Fitting a nanobody to ribosomal protein bL17

A protein surface that mixes greasy side chains with charged ones poses a double problem: a binder must cover the hydrophobic atoms without stranding charges away from water. The target here, the bacterial large ribosomal subunit protein bL17, presented such a surface.

Target sequence: MARSRLRRVSGARKALLRSLVTALFQYGRITTTESKAKELRHVADKMISLAKRGDLHARRQAEAFIMDKAVTKKLFDETAKKYTERNGGYTRVLKLEARLGDNAPQAIIELVD

Starting nanobody: QVQLQESGGGLVQPGGSLRLSCAASGFTVGDATMSWVRQAPGEGREWVSTILPGSIYGYYADSVKGRFTIARDNVKNTLYLLMDSLKSDDTAVYYCARADEDTFELDYWGQGTQVTVSS

The two are predicted to dock like this:
Amino acid sequence: MARSRLRRVSGARKALLRSLVTALFQYGRITTTESKAKELRHVADKMISLAKRGDLHARRQAEAFIMDKAVTKKLFDETAKKYTERNGGYTRVLKLEARLGDNAPQAIIELVD
Amino acid sequence: QVQLQESGGGLVQPGGSLRLSCAASGFTVGDATMSWVRQAPGEGREWVSTILPGSIYGYYADSVKGRFTIARDNVKNTLYLLMDSLKSDDTAVYYCARADEDTFELDYWGQGTQVTVSS
């Protein structure tokens, strides 16, 4: 039923993913489904790795993906500095209790302190 | 059942403004990721804008950034697209859409509203 209503939309999947990644870095944590949190973790790791490099090319790559320049600035100037001695594992996924019905499993994804 | 109904399209001159509305039923707009999508004549569908649950700020395609604003009114359960500085390239059918909770796909669409920008 839901899949039969989907149509190809140029850029929609990437835009939704970029929006959630931007929100994660903006707020430090977000609630989403478990399956989306898994994908967000991989992208968040890539963005933090760029910010740890810190050069102009890395900043431009992150700005092309993250939809808010102030969020990218915070990522490079503040957030990445917390992870200087860590190589990976920058996010934590916390599963929420199952809800009644057929709803997708919910989770919190957050940046590790 | 989920329903989305767009309105507010029309004929407008370049540089003009329009506000599109999308009345939603069967779910709460504020709890969903909502998007605007458009389809120009003879072309595929293009993502325009997205607003996340609980946010008053949206995200935009580069082609409309700075000219369009996505908003919602949770009391009226309605999504809006405020369009300023319209160009002929903005001519399209505009659809309101809801994102699927499990995937990064759009799963429900309205019938669309025609926007025509011509001199």

Every structure and every effect on binding described here came from computation, not from experiment. Numbering is sequential along each chain, not by an antibody scheme. All mutations were in the nanobody's binding loops, CDR1 to CDR3, and each round built on the best design so far, the current lead.

Round 1 put glycine in place of Ser55 in CDR2 and valine in place of Ala99 in CDR3, and came out behind the starting design in the prediction. Ser55 had made no stable contact, and Ala99 had only grazed target Leu16. The variant could not be placed reliably, so contacts did not explain the loss.

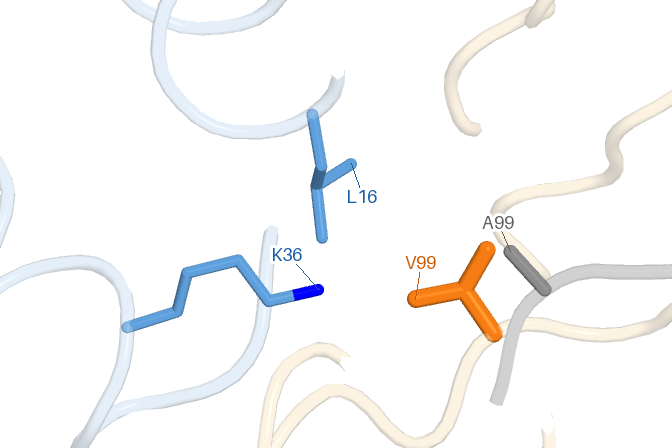
Valine (orange) in place of Ala99 (gray), with target Leu16 and Lys36 (blue). In every panel, a dashed line is a polar contact in that particular model; some don't hold up in repeat predictions, and the text doesn't count them.

Round 2 tried alanine in place of Thr33 in CDR1 and isoleucine in place of Leu52 in CDR2. The prediction was about level, so the starting design stayed. Alanine, like threonine, only brushed target Leu16, while isoleucine kept leucine's packing against target Leu20 but lost Ser19.

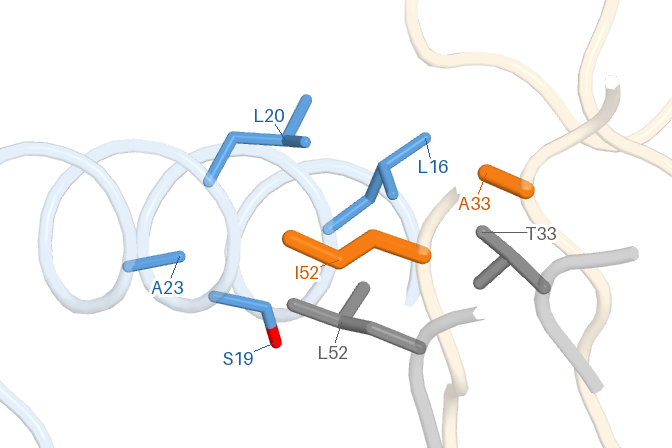
Isoleucine in place of Leu52 and alanine in place of Thr33, with target Leu16, Ser19 and Leu20.

In round 3, isoleucine in place of Glu101 and tyrosine in place of Asp102, both in CDR3, left the design far behind. Glu101 had hydrogen-bonded through its backbone to target Thr33, and binder Asp102 had lain near target Ser35 and Lys36. No dependable model of the complex emerged to show which mutation mattered.

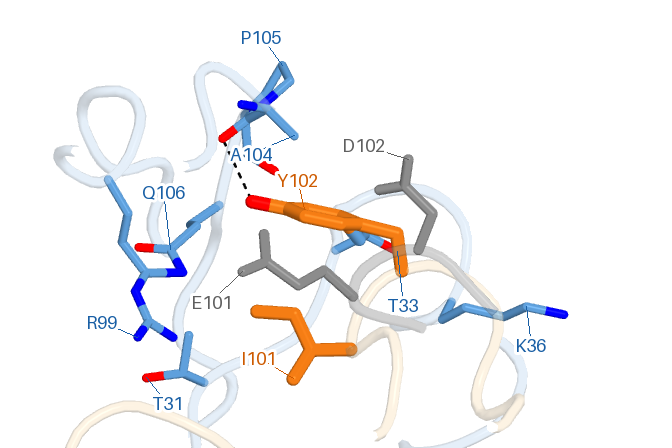
Isoleucine in place of Glu101 and tyrosine in place of Asp102, with target Thr33, Lys36 and Ala104.

Round 4 introduced aspartate in place of Thr33 and, in CDR3, leucine in place of Asp107. It came out ahead in the prediction and became the current lead. Where threonine had skimmed target Leu16, aspartate packed against it and formed a salt bridge, a pairing of opposite charges, with target Lys36. Leu107 made no lasting contact, so the bridge was the likelier cause.

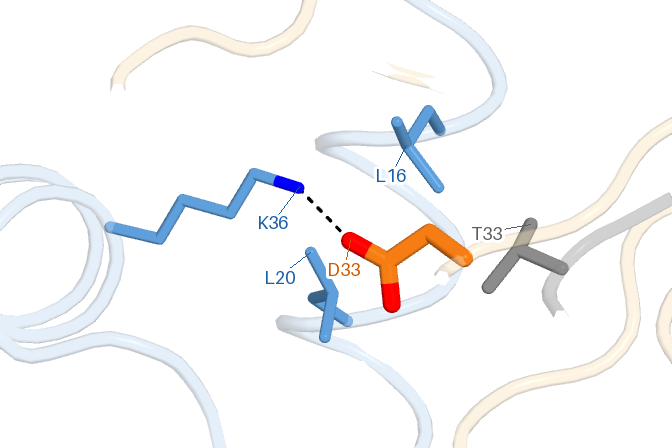
Aspartate in place of Thr33, with target Leu16, Leu20 and Lys36.

Round 5 put proline in place of Tyr57 in CDR2 and aspartate back in place of Leu107. This pair also came out ahead, and both were kept. Proline rested against target Tyr27, which tyrosine had hardly reached, and neighboring binder Ile56 gained packing with target Ala23 and Tyr27. Proline restricts the backbone and may have settled the loop. Binder Asp102 also gained a hydrogen bond to target Ser35, although two others were lost elsewhere.

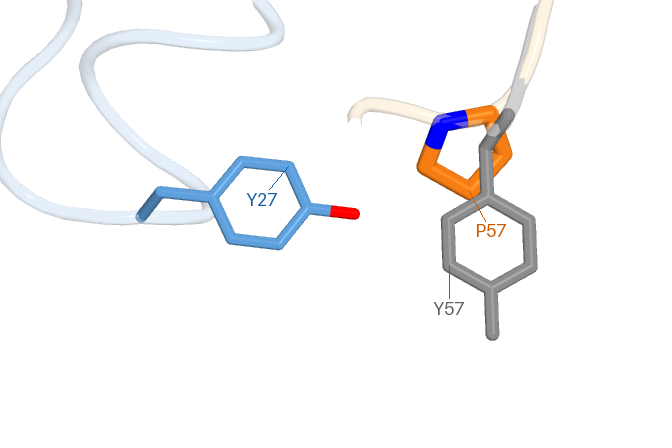
Proline in place of Tyr57, with target Tyr27.

With isoleucine in place of Glu101 and aspartate in place of Glu105, round 6 moved ahead in the prediction and became the current lead. Ile101 preserved the backbone bond to target Thr33 and the packing with Ala104; the shorter Asp105 kept a salt bridge to target Arg13 but stopped packing against it. Removing Glu101 may have eased repulsion from target Asp102, though neither mutation was tested alone.

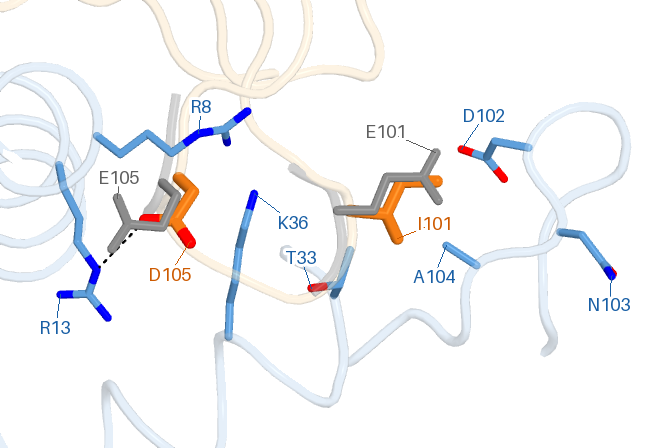
Isoleucine in place of Glu101 and aspartate in place of Glu105, with target Arg13, Thr33, Asp102 and Ala104.

Round 7 tried tyrosine in place of Leu52 and asparagine in place of Tyr59, both in CDR2, and fell far behind. Tyr59 had covered target Ser19, Thr22, Ala23 and Met67, whereas asparagine offered only a hydrogen bond to the Ser19 backbone. The bulkier Tyr52 added hydrogen bonds to that serine, but the nanobody shifted on the target.

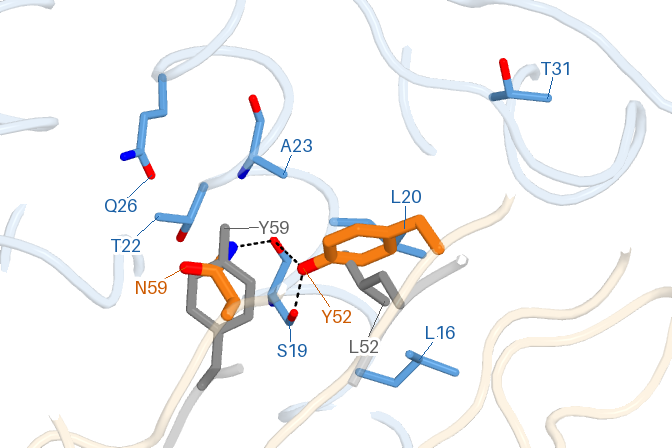
Tyrosine in place of Leu52 and asparagine in place of Tyr59, with target Ser19, Leu20, Thr22 and Ala23.

Serine in place of Asp33 and glutamate in place of Ile101 put round 8 behind the current lead. Serine lost the salt bridge to target Lys36 and scarcely met Leu16. Glu101 added a backbone bond to that lysine, apparently too little to compensate.

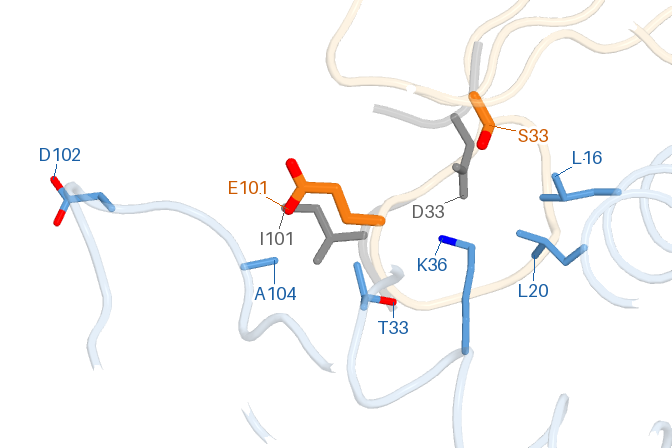
Serine in place of Asp33 and glutamate in place of Ile101, with target Leu16, Thr33 and Lys36.

Round 9 combined isoleucine in place of Leu52 with arginine in place of Phe104 in CDR3, and the prediction put it far behind. The phenyl ring had nestled among target Leu16, Leu17 and Leu20, flanked by Arg13, Lys36 and Glu39. Arginine found no stable contact, and the nanobody moved. Since Ile52 had been tolerated in round 2, swapping a hydrophobic ring for a charge probably did the damage.

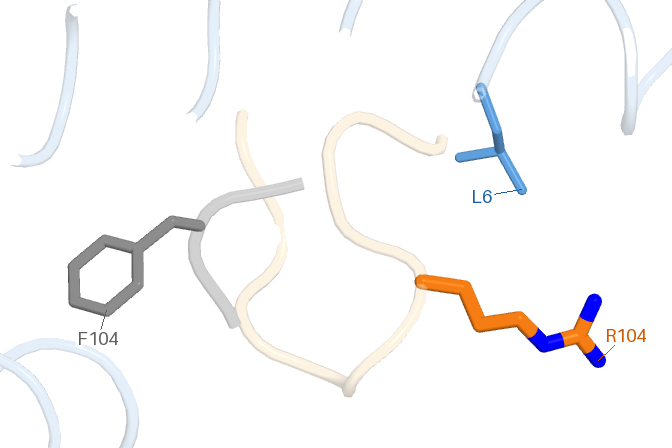
Arginine in place of Phe104, with the earlier binder overlaid on the new pose and target Leu6 drawn.

In round 10, threonine in place of Asp33 and glutamate in place of Ile101 came out behind. Glu101 gained a salt bridge to target Arg99 but sat near the like charge of target Asp102. Meanwhile, the bridges from binder positions 33 and 105 to target Lys36 and Arg13 disappeared, which seemed a poor trade.

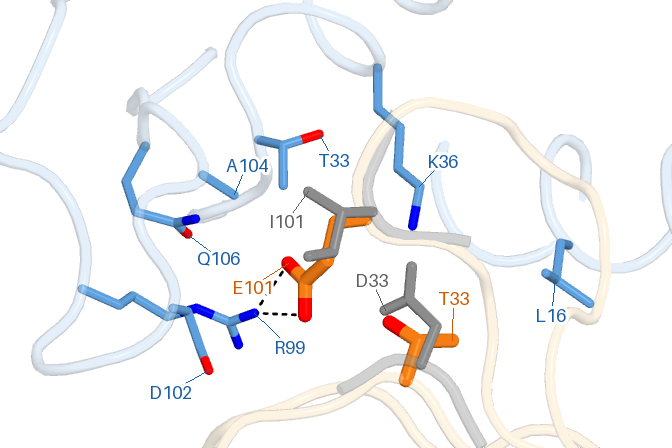
Threonine in place of Asp33 and glutamate in place of Ile101, with target Lys36, Arg99 and Asp102.

Round 11 put proline in place of Asp31 in CDR1 and phenylalanine in place of Asp100 in CDR3, and finished far behind. Asp31 had only brushed target Arg99, while the Asp100 backbone had bonded to target Lys36. Either mutation could have distorted a loop, but without a trustworthy model the cause remained open.

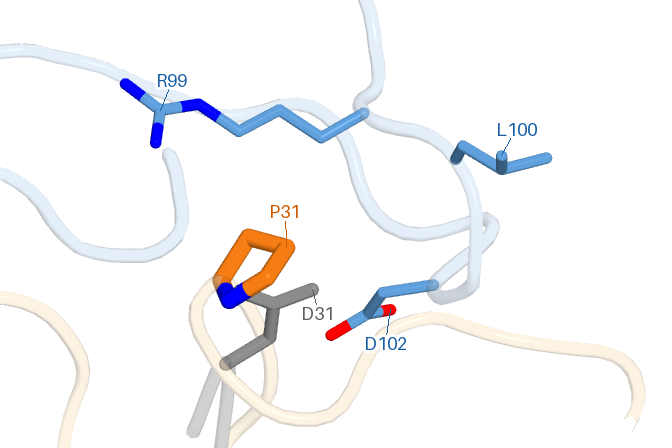
Proline in place of Asp31, with target Arg99, Leu100 and Asp102.

Methionine in place of Pro57 and glutamine in place of Phe104 left round 12 far behind in the prediction. No reliable placement was found. Polar glutamine would be expected to suit the target's leucines poorly, though losing the proline near target Tyr27 may also have counted.

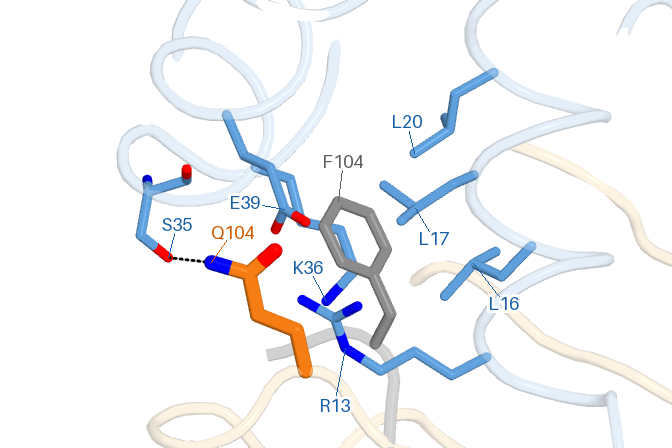
Glutamine in place of Phe104, with target Leu16, Leu17, Leu20 and Lys36.

Round 13 tried leucine in place of Asp33 and lysine in place of Asp102, and came out far behind. Leucine still met target Leu16 but could not pair with Lys36. The new lysine abandoned the hydrogen bond to target Ser35 and lay against target Thr33. Removing two acids and adding a positive charge near target Lys36 was plausibly unfavorable.

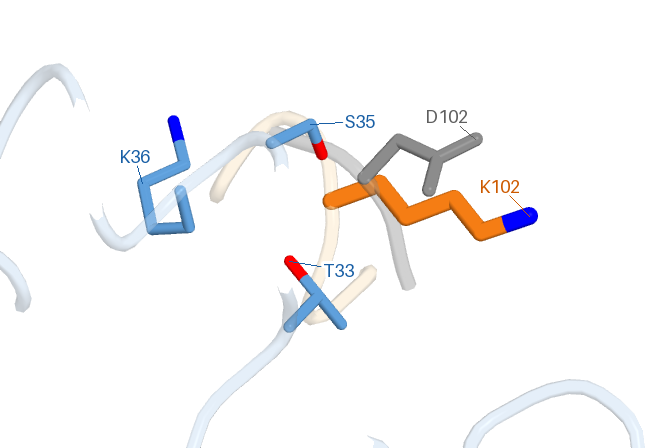
Lysine in place of Asp102, with target Thr33, Ser35 and Lys36.

In round 14, leucine in place of Tyr59 and isoleucine in place of Leu106 in CDR3 fell far behind. Ile106 kept the contact with target Ala12, but Leu59 retained only target Ser19, and the binder shifted. Hydrophobic character alone apparently could not replace tyrosine's broad ring and its hydrogen bond to the target Ala23 backbone.

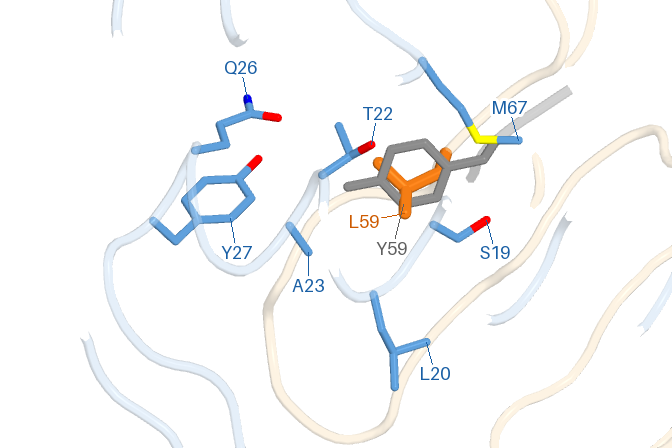
Leucine in place of Tyr59, with target Ser19, Thr22, Ala23 and Met67.

Round 15 put glutamate in place of Thr103 and tryptophan in place of Phe104, and the prediction placed it behind. Tryptophan kept phenylalanine's packing partners and hydrogen-bonded to target Glu39, while the Glu103 backbone bonded to target Lys36. Yet the salt bridges from binder Asp33 and Asp105 were lost, perhaps because the larger ring or the extra acid disturbed them.

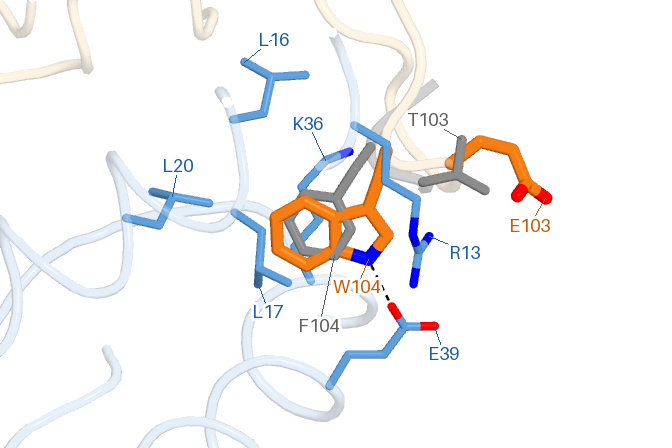
Glutamate in place of Thr103 and tryptophan in place of Phe104, with target Arg13, Leu16, Lys36 and Glu39.

With serine in place of Tyr59 and aspartate in place of Thr103, round 16 ended far behind. Serine reached target Ser19 and Met67 but lost Thr22 and Ala23, and Asp103 only grazed target Arg13 and Lys36. The nanobody shifted again, suggesting that Tyr59 had helped set its orientation.

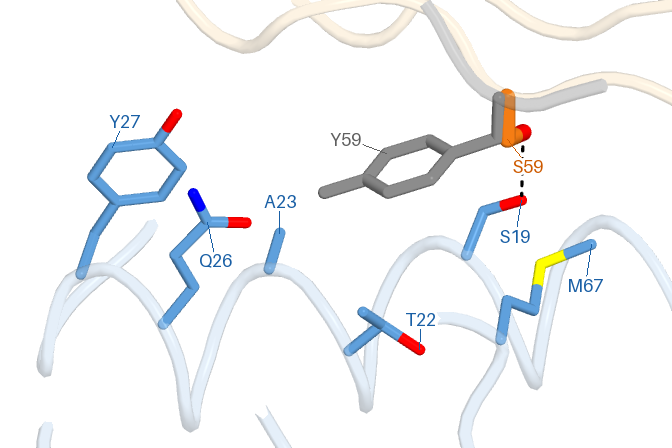
Serine in place of Tyr59, with target Ser19, Thr22, Ala23 and Met67.

Round 17 introduced asparagine in place of Asp100 and phenylalanine in place of Asp107, and came out behind in the prediction. Asparagine kept the backbone bond to target Lys36, and phenylalanine found new packing against target Leu6 and Arg8. However, binder Asp102 lost its hold on target Ser35. That loss, or the reduced negative charge, may have outweighed the gain.

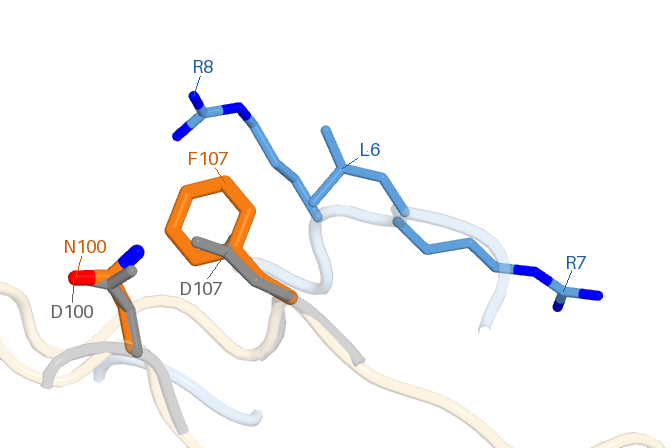
Asparagine in place of Asp100 and phenylalanine in place of Asp107, with target Leu6, Arg7 and Arg8.

The best design overall was the one from round 6, carrying Asp33, Pro57, Ile101 and Asp105. It came out far ahead of the start in the prediction, with a confidently modelled interface.

Final nanobody: QVQLQESGGGLVQPGGSLRLSCAASGFTVGDADMSWVRQAPGEGREWVSTILPGSIPGYYADSVKGRFTIARDNVKNTLYLLMDSLKSDDTAVYYCARADIDTFDLDYWGQGTQVTVSS

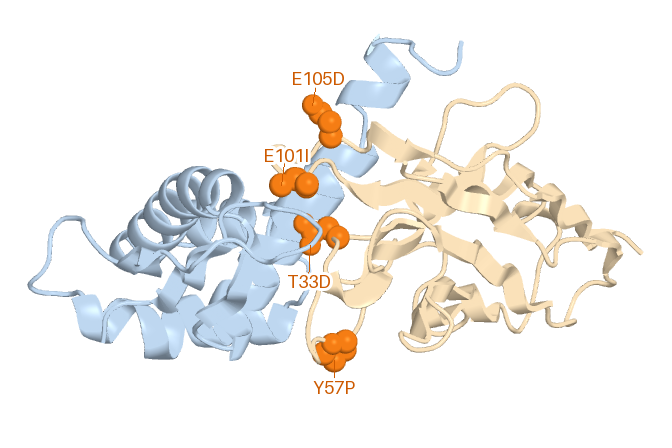
The final complex, with the target pale blue, the nanobody pale orange and side chains that differ from the start as orange spheres.

The predictions favored two aromatic anchors on the binder: Phe104 among target Leu16, Leu17 and Leu20, and Tyr59 across target Ser19, Thr22, Ala23 and Met67. Around them they favored short acids, with binder Asp33 facing target Lys36, Asp105 facing target Arg13 and Asp102 facing target Ser35. Proline at binder position 57 and uncharged isoleucine at 101 completed the preferred set. Because mutations came in pairs, these assignments remained inferences. The changes to avoid, by the same predictions, were a polar or charged replacement for the ring at 104, a smaller side chain at 59, and new contacts bought at the cost of the existing salt bridges and hydrogen bonds.